Mutating a nanobody against a bacterial anti-sigma factor antagonist

The target, a bacterial anti-sigma factor antagonist, had the sequence: MKIKSRIDESIAILEIEGSLSSEEKLIFEKEINQYVEKKLNLVLDLSKVTFIDSTTLGSLVKYYSIYRKENKHILMASINRQIYDVFQLTGIAKQIQIFDSTQKAIDFIRGS

The starting nanobody had the sequence: EVQLVESGGGLVQAGGSLRLSCVASGITLSNGILAWYRQPPGNERDWVATIFGEFTRYADSVKGRFTVSRDNAKNTLYLQMNSLEPEDTATYYCWDYQNRIWGQGTLVTVSS

Structure prediction before any mutation:
């Protein structure tokens, strides 16, 4: 798993590549927690994610609750069909908004 | 050999209960994103329930009547089906997202 991160005008953008598994959970959570602490909206670019397990899905559910309580956005972008199917299967697609691209998720946060 | 084997199907009167089992071999279910689907005669497979980590999700048609659970020590996924209705008649399949594998199915027939 590789994560590239950047901040675009108070929006944190995380580009995630590879597998999101229980073995990678600590690295994944460490990256997200720094932006939670900074109170930044978060866009997860999942275009290069090939796999996600139940433990990491559980983390996403918990982060959604945190972001909702803080009135901040946690959004997903560029999900392939296999990942989208699991988000429907788990109900995450009803909680976290999914966009076709990172730019569309950014535009949503900014009201464009 | 990687296998999911469903059992526990049968003929039951409306209002009755059944417990389906899905035993995995060659893979571990403990960190899985696991689901039950059902295929009514002459119809497509419909999603029934999902379990991932400590979270569960249900189709509206089965909420309050069905419970999905997992016994990690037995490497087994369960579906407890209560208050069964004739519309629940179907072949029930377990699905492992991580390994992209279906079981062979177990037939449930609910009579009036």
């Amino acid at each position: 798993m590789k994560i590239k991160s950047r901040i675009d005008e108070s929006i944190a953008i995380l580009e995630i590549e590879g597998s999101l598994s229980s073995e990678e959970k600590l690295i994944f959570e460490k990256e997200i927690n720094q932006y939670v602490e900074k109170k930044l909206n978060l866009v997860l670019d999942l275009s290069k994610v090939t796999f996600i397990d139940s433990t990491t899905l559980g983390s996403l559910v918990k982060y959604y609750s945190i972001y909702r309580k803080e009135n901040k956005h946690i959004l997903m972008a560029s999900i392939n069909r296999q990942i989208y199917d699991v988000f429907q299967l788990t109900g995450i697609a009803k909680q976290i908004q999914i966009f076709d691209s990172t730019q569309k998720a950014i535009d949503f946060i900014r009201g464009s | 050999e990687v296998q999911l084997v469903e059992s526990g199907g049968g003929l039951v009167q409306a209002g009755g209960s059944l417990r389906l089992s899905c035993v995995a071999s060659g893979i571990t279910l403990s960190n899985g994103i696991l689901a039950w689907y059902r295929q009514p005669p002459g119809n497509e497979r419909d999603w029934v329930a999902t379990i991932f980590g400590e979270f569960t999700r249900y189709a509206d048609s089965v909420k309050g009547r069905f419970t999905v659970s997992r016994d990690n020590a037995k490497n087994t996924l369960y579906l407890q089906m209560n208050s069964l209705e004739p519309e629940d008649t179907a072949t029930y399949y377990c699905w492992d997202y991580q390994n992209r594998i279906w079981g062979q199915g177990t037939l449930v027939t609910v009579s009036s």

The site was a largely helical surface where the target's L57, V61, V86, L89 and T90 lay among polar residues such as S54, K62 and K94. The binder met it with all three CDRs and framework Y37. Numbering is sequential along each chain, not by an antibody scheme. Every structure and binding effect described here was computed, not measured. Each step mutated the best design so far, called the reference, and was compared with it.

With N31D/F55M introduced, predicted affinity fell. In the binder, N31 had made a backbone hydrogen bond to target S54, and F55 had rested against target G58, V61 and K62. The variant could not be placed reliably, leaving the effects of the new charge and the lost ring unresolved.

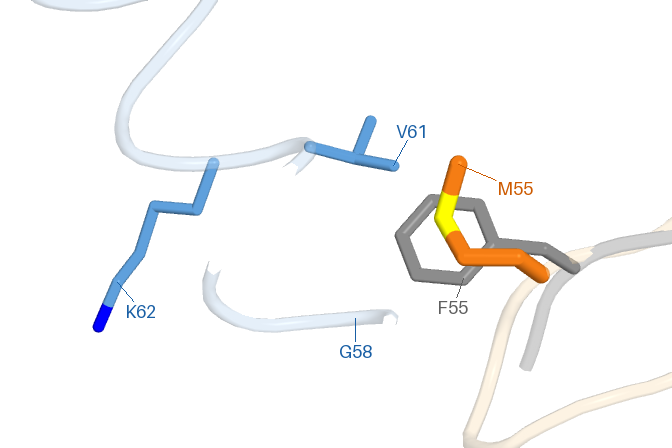
F55M beside target G58, V61 and K62, with the old side chain gray, the new one orange and target residues blue. Throughout, dashed lines are the polar contacts of just the one model drawn; the text follows the consensus of the predictions, so the two can differ.

For I33V, the computed verdict was improvement, and the variant became the reference. In CDR1, isoleucine had touched target D53, S54, L57 and V86, whereas valine touched S54, V86 and L89. The shorter branched side chain may have fitted more comfortably, trading contact with an acidic residue and L57 for L89.

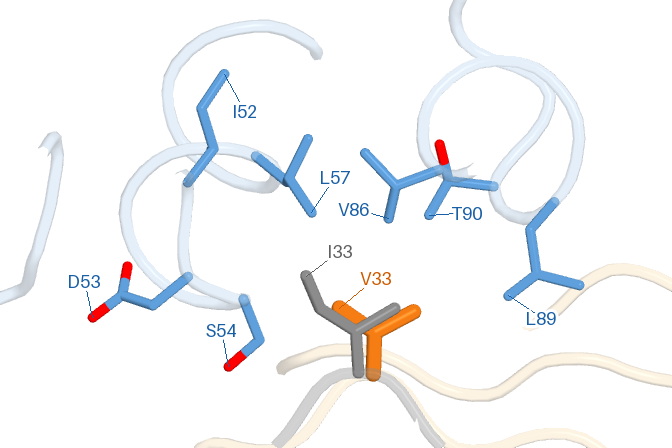
I33V among target S54, L57, V86 and L89.

What A35L/Q98A did was reduce predicted binding. Binder A35 had only grazed target L89, which leucine now contacted properly, as did binder W95. However, alanine in CDR3 gave up the contact of Q98 with target F51, and binder V33 left target V86. These losses may have outweighed the added hydrophobic packing.

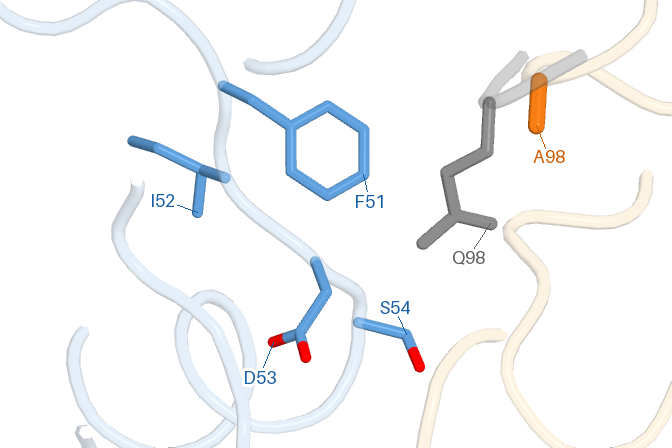
Q98A near target F51, D53 and S54.

With A35G/E54D, modelled affinity dropped sharply. Glycine lost the faint contact with target L89, and the shorter aspartate in CDR2 lost the salt bridge to target K62, probably for lack of reach. Binder V33 and R57 also left target V86 and G91, respectively. New contacts of binder W47 with target G91 and binder W95 with target L89 apparently did not compensate.

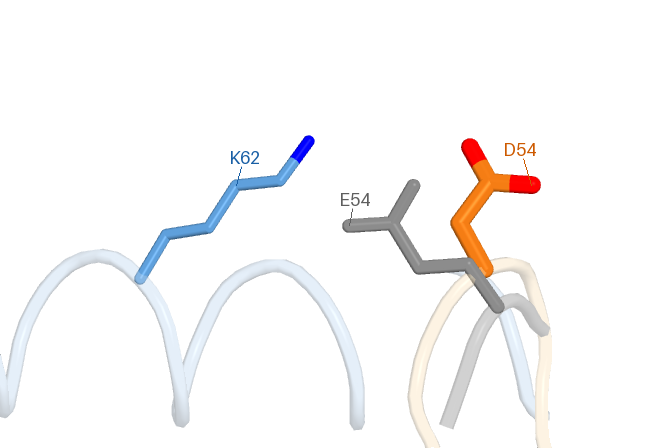
E54D and target K62.

For N31D/G53E, the prediction was severe impairment. Binder N31 had bonded to target S54 through its backbone, and binder G53 had just brushed the same serine. No dependable pose emerged. Two acids near target D53 could have been repelled, or the CDR2 loop could have needed its glycine.

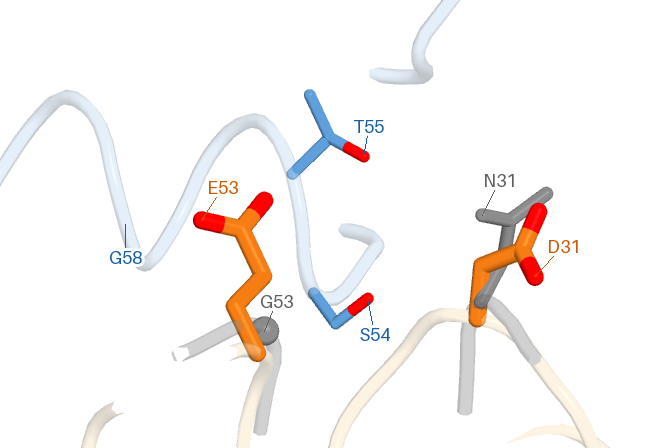
N31D/G53E, laid onto the earlier pose, near target S54, T55 and G58.

G32N/F52H greatly reduced predicted binding, again without a reliable pose. Binder G32 had lain at the edge of target S54, while binder F52 had covered target S54, L57, G58, V61 and T90. A smaller, polar histidine plausibly suited this largely nonpolar patch poorly, although the lost glycine may also have mattered.

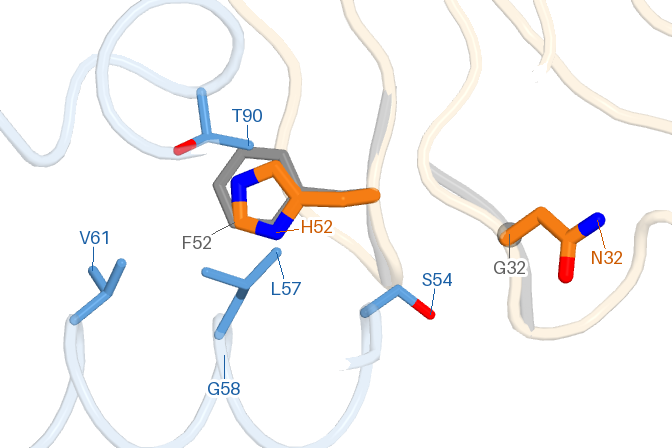
G32N/F52H near target S54, L57, G58, V61 and T90.

With F52L alone, computed affinity fell steeply and the binding position became uncertain. Leucine preserved hydrophobicity but lacked the broad, flat ring that had lain across the helix around target G58. Shape therefore seemed to matter here as well as nonpolar character.

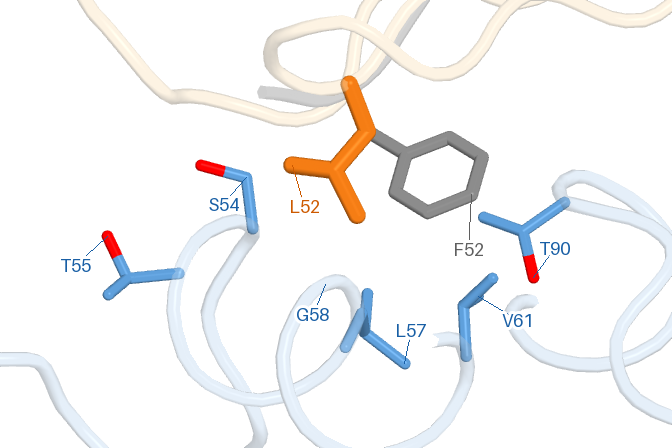
F52L, superposed on the earlier pose, facing target L57, G58, V61 and T90.

The modelled verdict on E54K/F55V was strong impairment. Neither new residue held a lasting contact. Lysine replaced the salt-bridge partner of target K62 with a like charge, and valine was probably too short to reach target G58, V61 and K62 as the ring had.

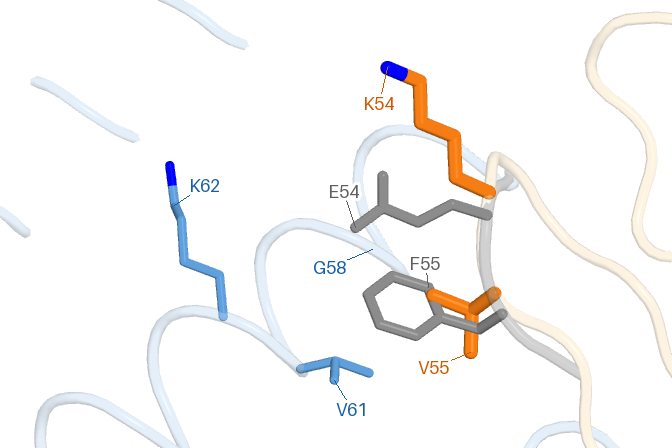
E54K/F55V near target G58, V61 and K62.

What F55E did was weaken predicted binding. Glutamate kept contact with target V61 but not G58 or K62. The salt bridge from binder E54 to K62 also disappeared, as did the packing of binder T50 on target T90 and binder R57 on target G91. In this pose, the ring may have steadied CDR2 as a whole.

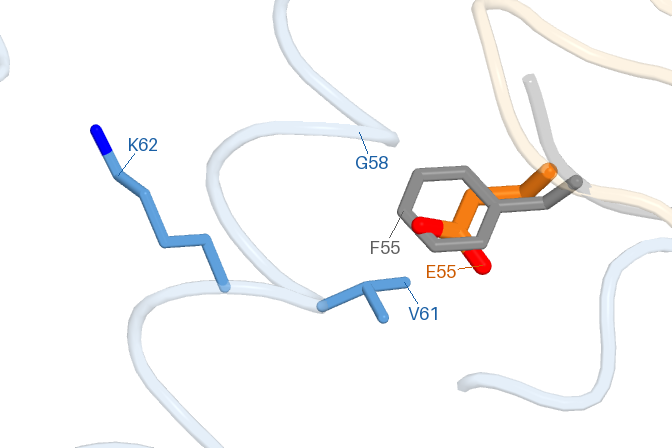
F55E beside target G58, V61 and K62.

With R57L/Q98D introduced, predicted affinity rose, and the variant became the reference. Binder R57 had lain on target T90 and G91, close to the like charge of target K94. Leucine instead settled against target V61, Y64, I92 and Q95, while binder D98 exchanged the glutamine's contact with target F51 for a hydrogen bond to target S54. Relief of repulsion, nonpolar burial and the new bond could all have contributed.

The pose also shifted. In the framework, Y37 gained a hydrogen bond to the backbone of target L89, and W47 met target T90 and G91. Binder T50 lost its bond to that backbone, binder N31 its bond to target S54, and binder V33 its contact with target V86.

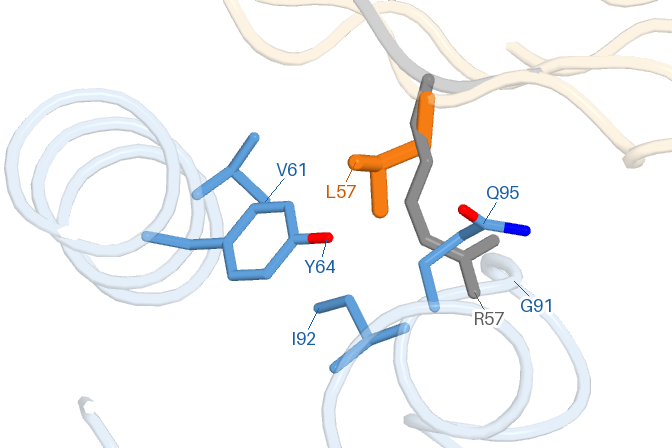
R57L, with the old binder laid onto the new pose, among target V61, Y64, I92 and Q95.

For L57Y/Y97R, the computed verdict was a large impairment, with no trustworthy pose. Tyrosine may have been too bulky for the place binder L57 had occupied between target V61, Y64, I92 and Q95. Arginine, meanwhile, brought a charge to CDR3 where Y97 had contacted target S54, L57 and V86.

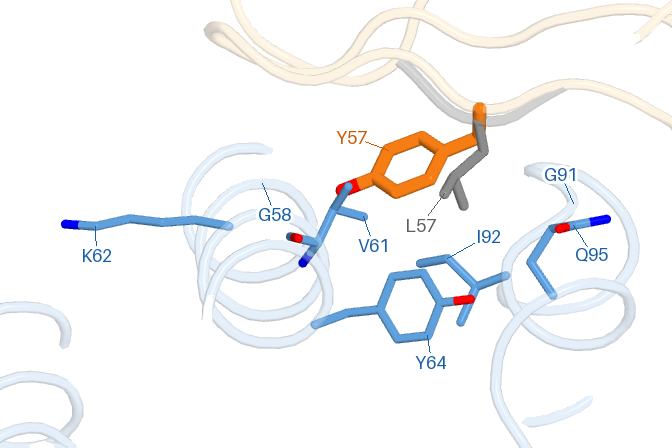
L57Y, overlaid on the earlier pose, near target V61, Y64, I92 and Q95.

G53T lowered predicted binding. The binder's glycine had made no persistent contact, and threonine merely grazed target T55, while binder F55 moved from target K62 to S65. A branched residue may have distorted CDR2, consistent with the earlier setback involving G53E.

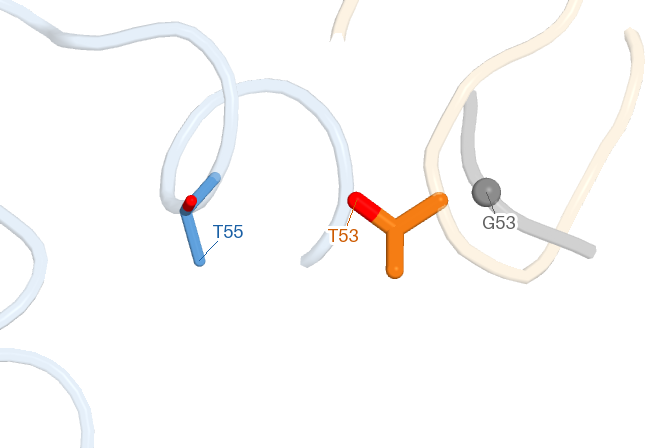
G53T next to target T55.

With L57Y/Y97Q, modelled affinity fell heavily, and the complex again could not be placed with confidence. Neutral glutamine thus fared much as arginine had. The shared tyrosine at binder position 57 was a possible cause, but both variants also put a polar residue where Y97 had met target L57 and V86.

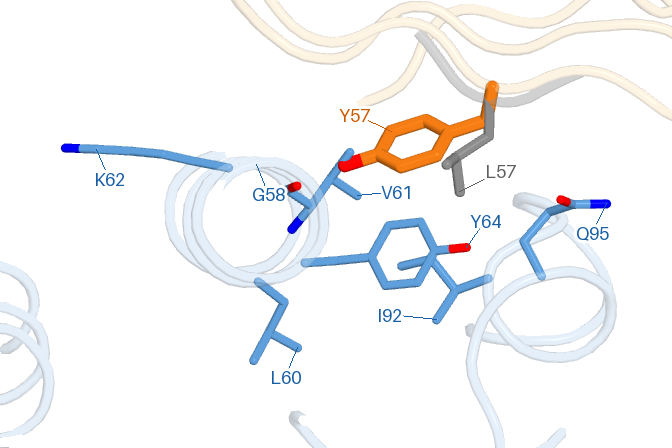
L57Y, placed on the earlier pose, beside target V61, Y64, I92 and Q95.

For F55Y/L57V, the prediction was marked impairment. Binder Y55 kept the phenylalanine's contacts with target V61 and K62. Binder V57, however, reached only target Q95, losing V61, Y64 and I92. The shortened side chain was the likelier cause, although it was not tested alone.

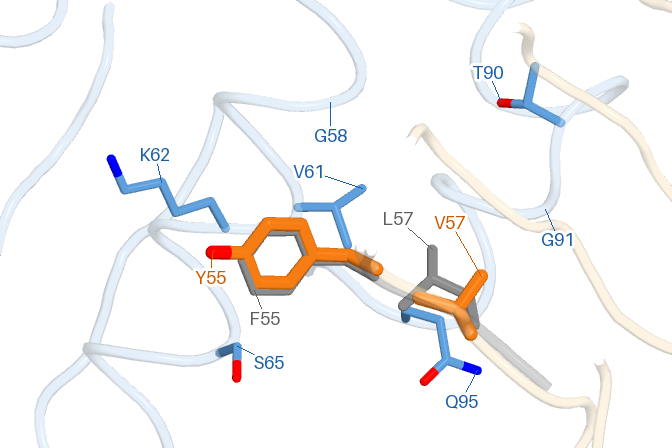
F55Y/L57V near target V61, K62 and Q95.

What F52W/D98P did was cut predicted binding substantially. Tryptophan bonded to the backbone of target S54 and still touched G58, but lost the phenylalanine's contacts with target L57, V61, T90 and I92. Proline lost the aspartate's hydrogen bond to S54. Binder W47, F55 and L57 also shed contacts, despite gains around target L89 and T90, suggesting that the interface had been pushed out of register.

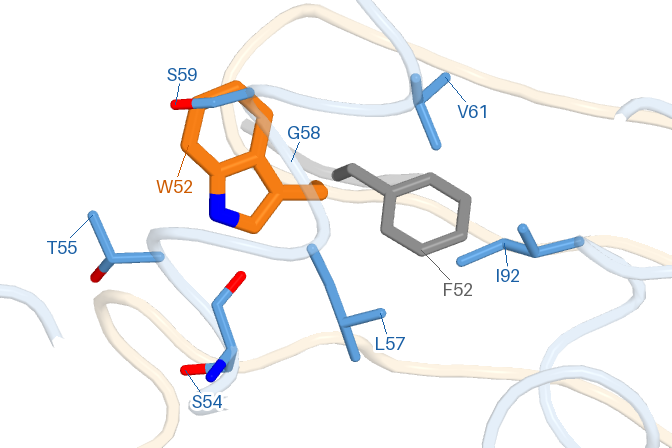
F52W near target S54, L57, G58, V61 and I92.

With F55E/Y97L introduced, computed affinity rose, and this variant became the reference. Binder E55 retained contact with target V61 and K62, placing an acid near the lysine, though without a modelled salt bridge. Binder L97 kept target V86 but released the tyrosine's contacts with target S54 and L57. Since F55E alone had been unfavorable before the pose shifted, either the new setting suited it or leucine outweighed its cost. The contacts did not explain the gain.

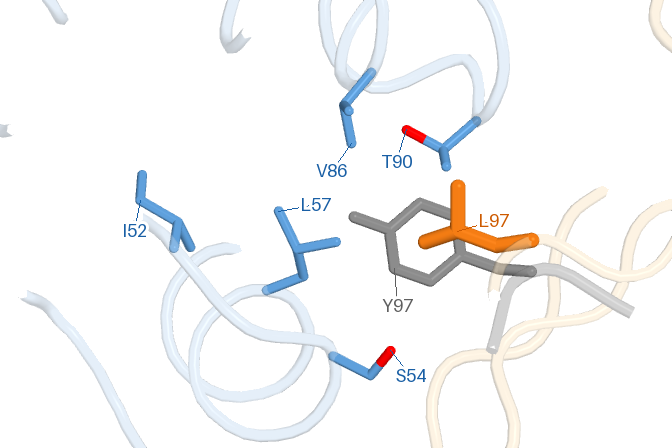
Y97L near target S54, L57 and V86.

For F52Y/L97V, the modelled verdict was severe impairment. Tyrosine retained the ring's contacts with target L57, G58, V61, T90 and I92 and added a hydrogen bond to the T90 backbone, while valine moved from target V86 to T90. Burying a hydroxyl or losing V86 may have been costly, but neither effect was isolated.

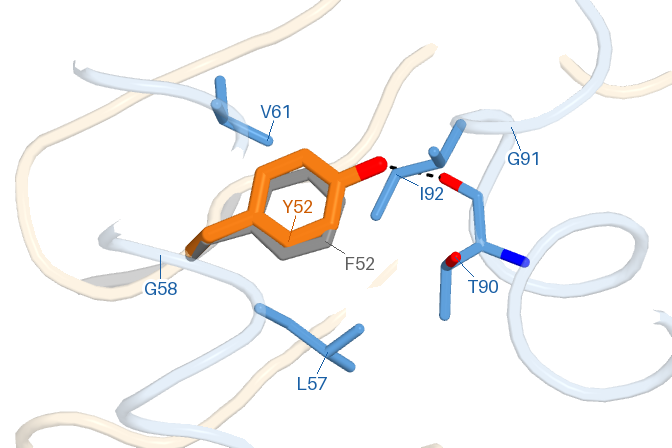
F52Y among target L57, G58, V61, T90 and I92.

The best design carried I33V/F55E/R57L/Y97L/Q98D. It was predicted to bind far better than the start, with a confidently modelled interface, and its sequence was: EVQLVESGGGLVQAGGSLRLSCVASGITLSNGVLAWYRQPPGNERDWVATIFGEETLYADSVKGRFTVSRDNAKNTLYLQMNSLEPEDTATYYCWDLDNRIWGQGTLVTVSS

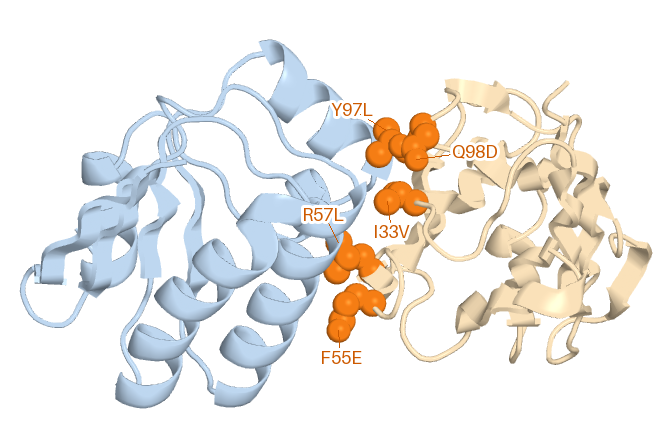
The final complex, with the target pale blue, the binder pale orange and side chains differing from the start as orange spheres.

Overall, the predictions favored a nonpolar core on the binder: phenylalanine at 52 over target L57, G58, V61, T90 and I92, leucine at 57 against target V61, Y64, I92 and Q95, leucine at 97 on target V86, and a compact valine at 33 beside target S54. Binder W47 and W95 extended this packing over target L89 to G91. Around the core, binder Y37, W47 and T50 hydrogen-bonded to the target backbone at L89 and T90, binder Y58 and K63 to target Q95, and binder D98 to target S54. Glutamate at binder position 55, beside target K62, was favored only in the later pose and together with L97.

The predictions argued against replacing binder F52 or G53, against a shorter or bulkier residue in place of binder L57, and probably against positive charge near target K62 or K94. Most of these preferences came from paired mutations, so the firmest were those tested singly: valine at 33, phenylalanine at 52 and glycine at 53.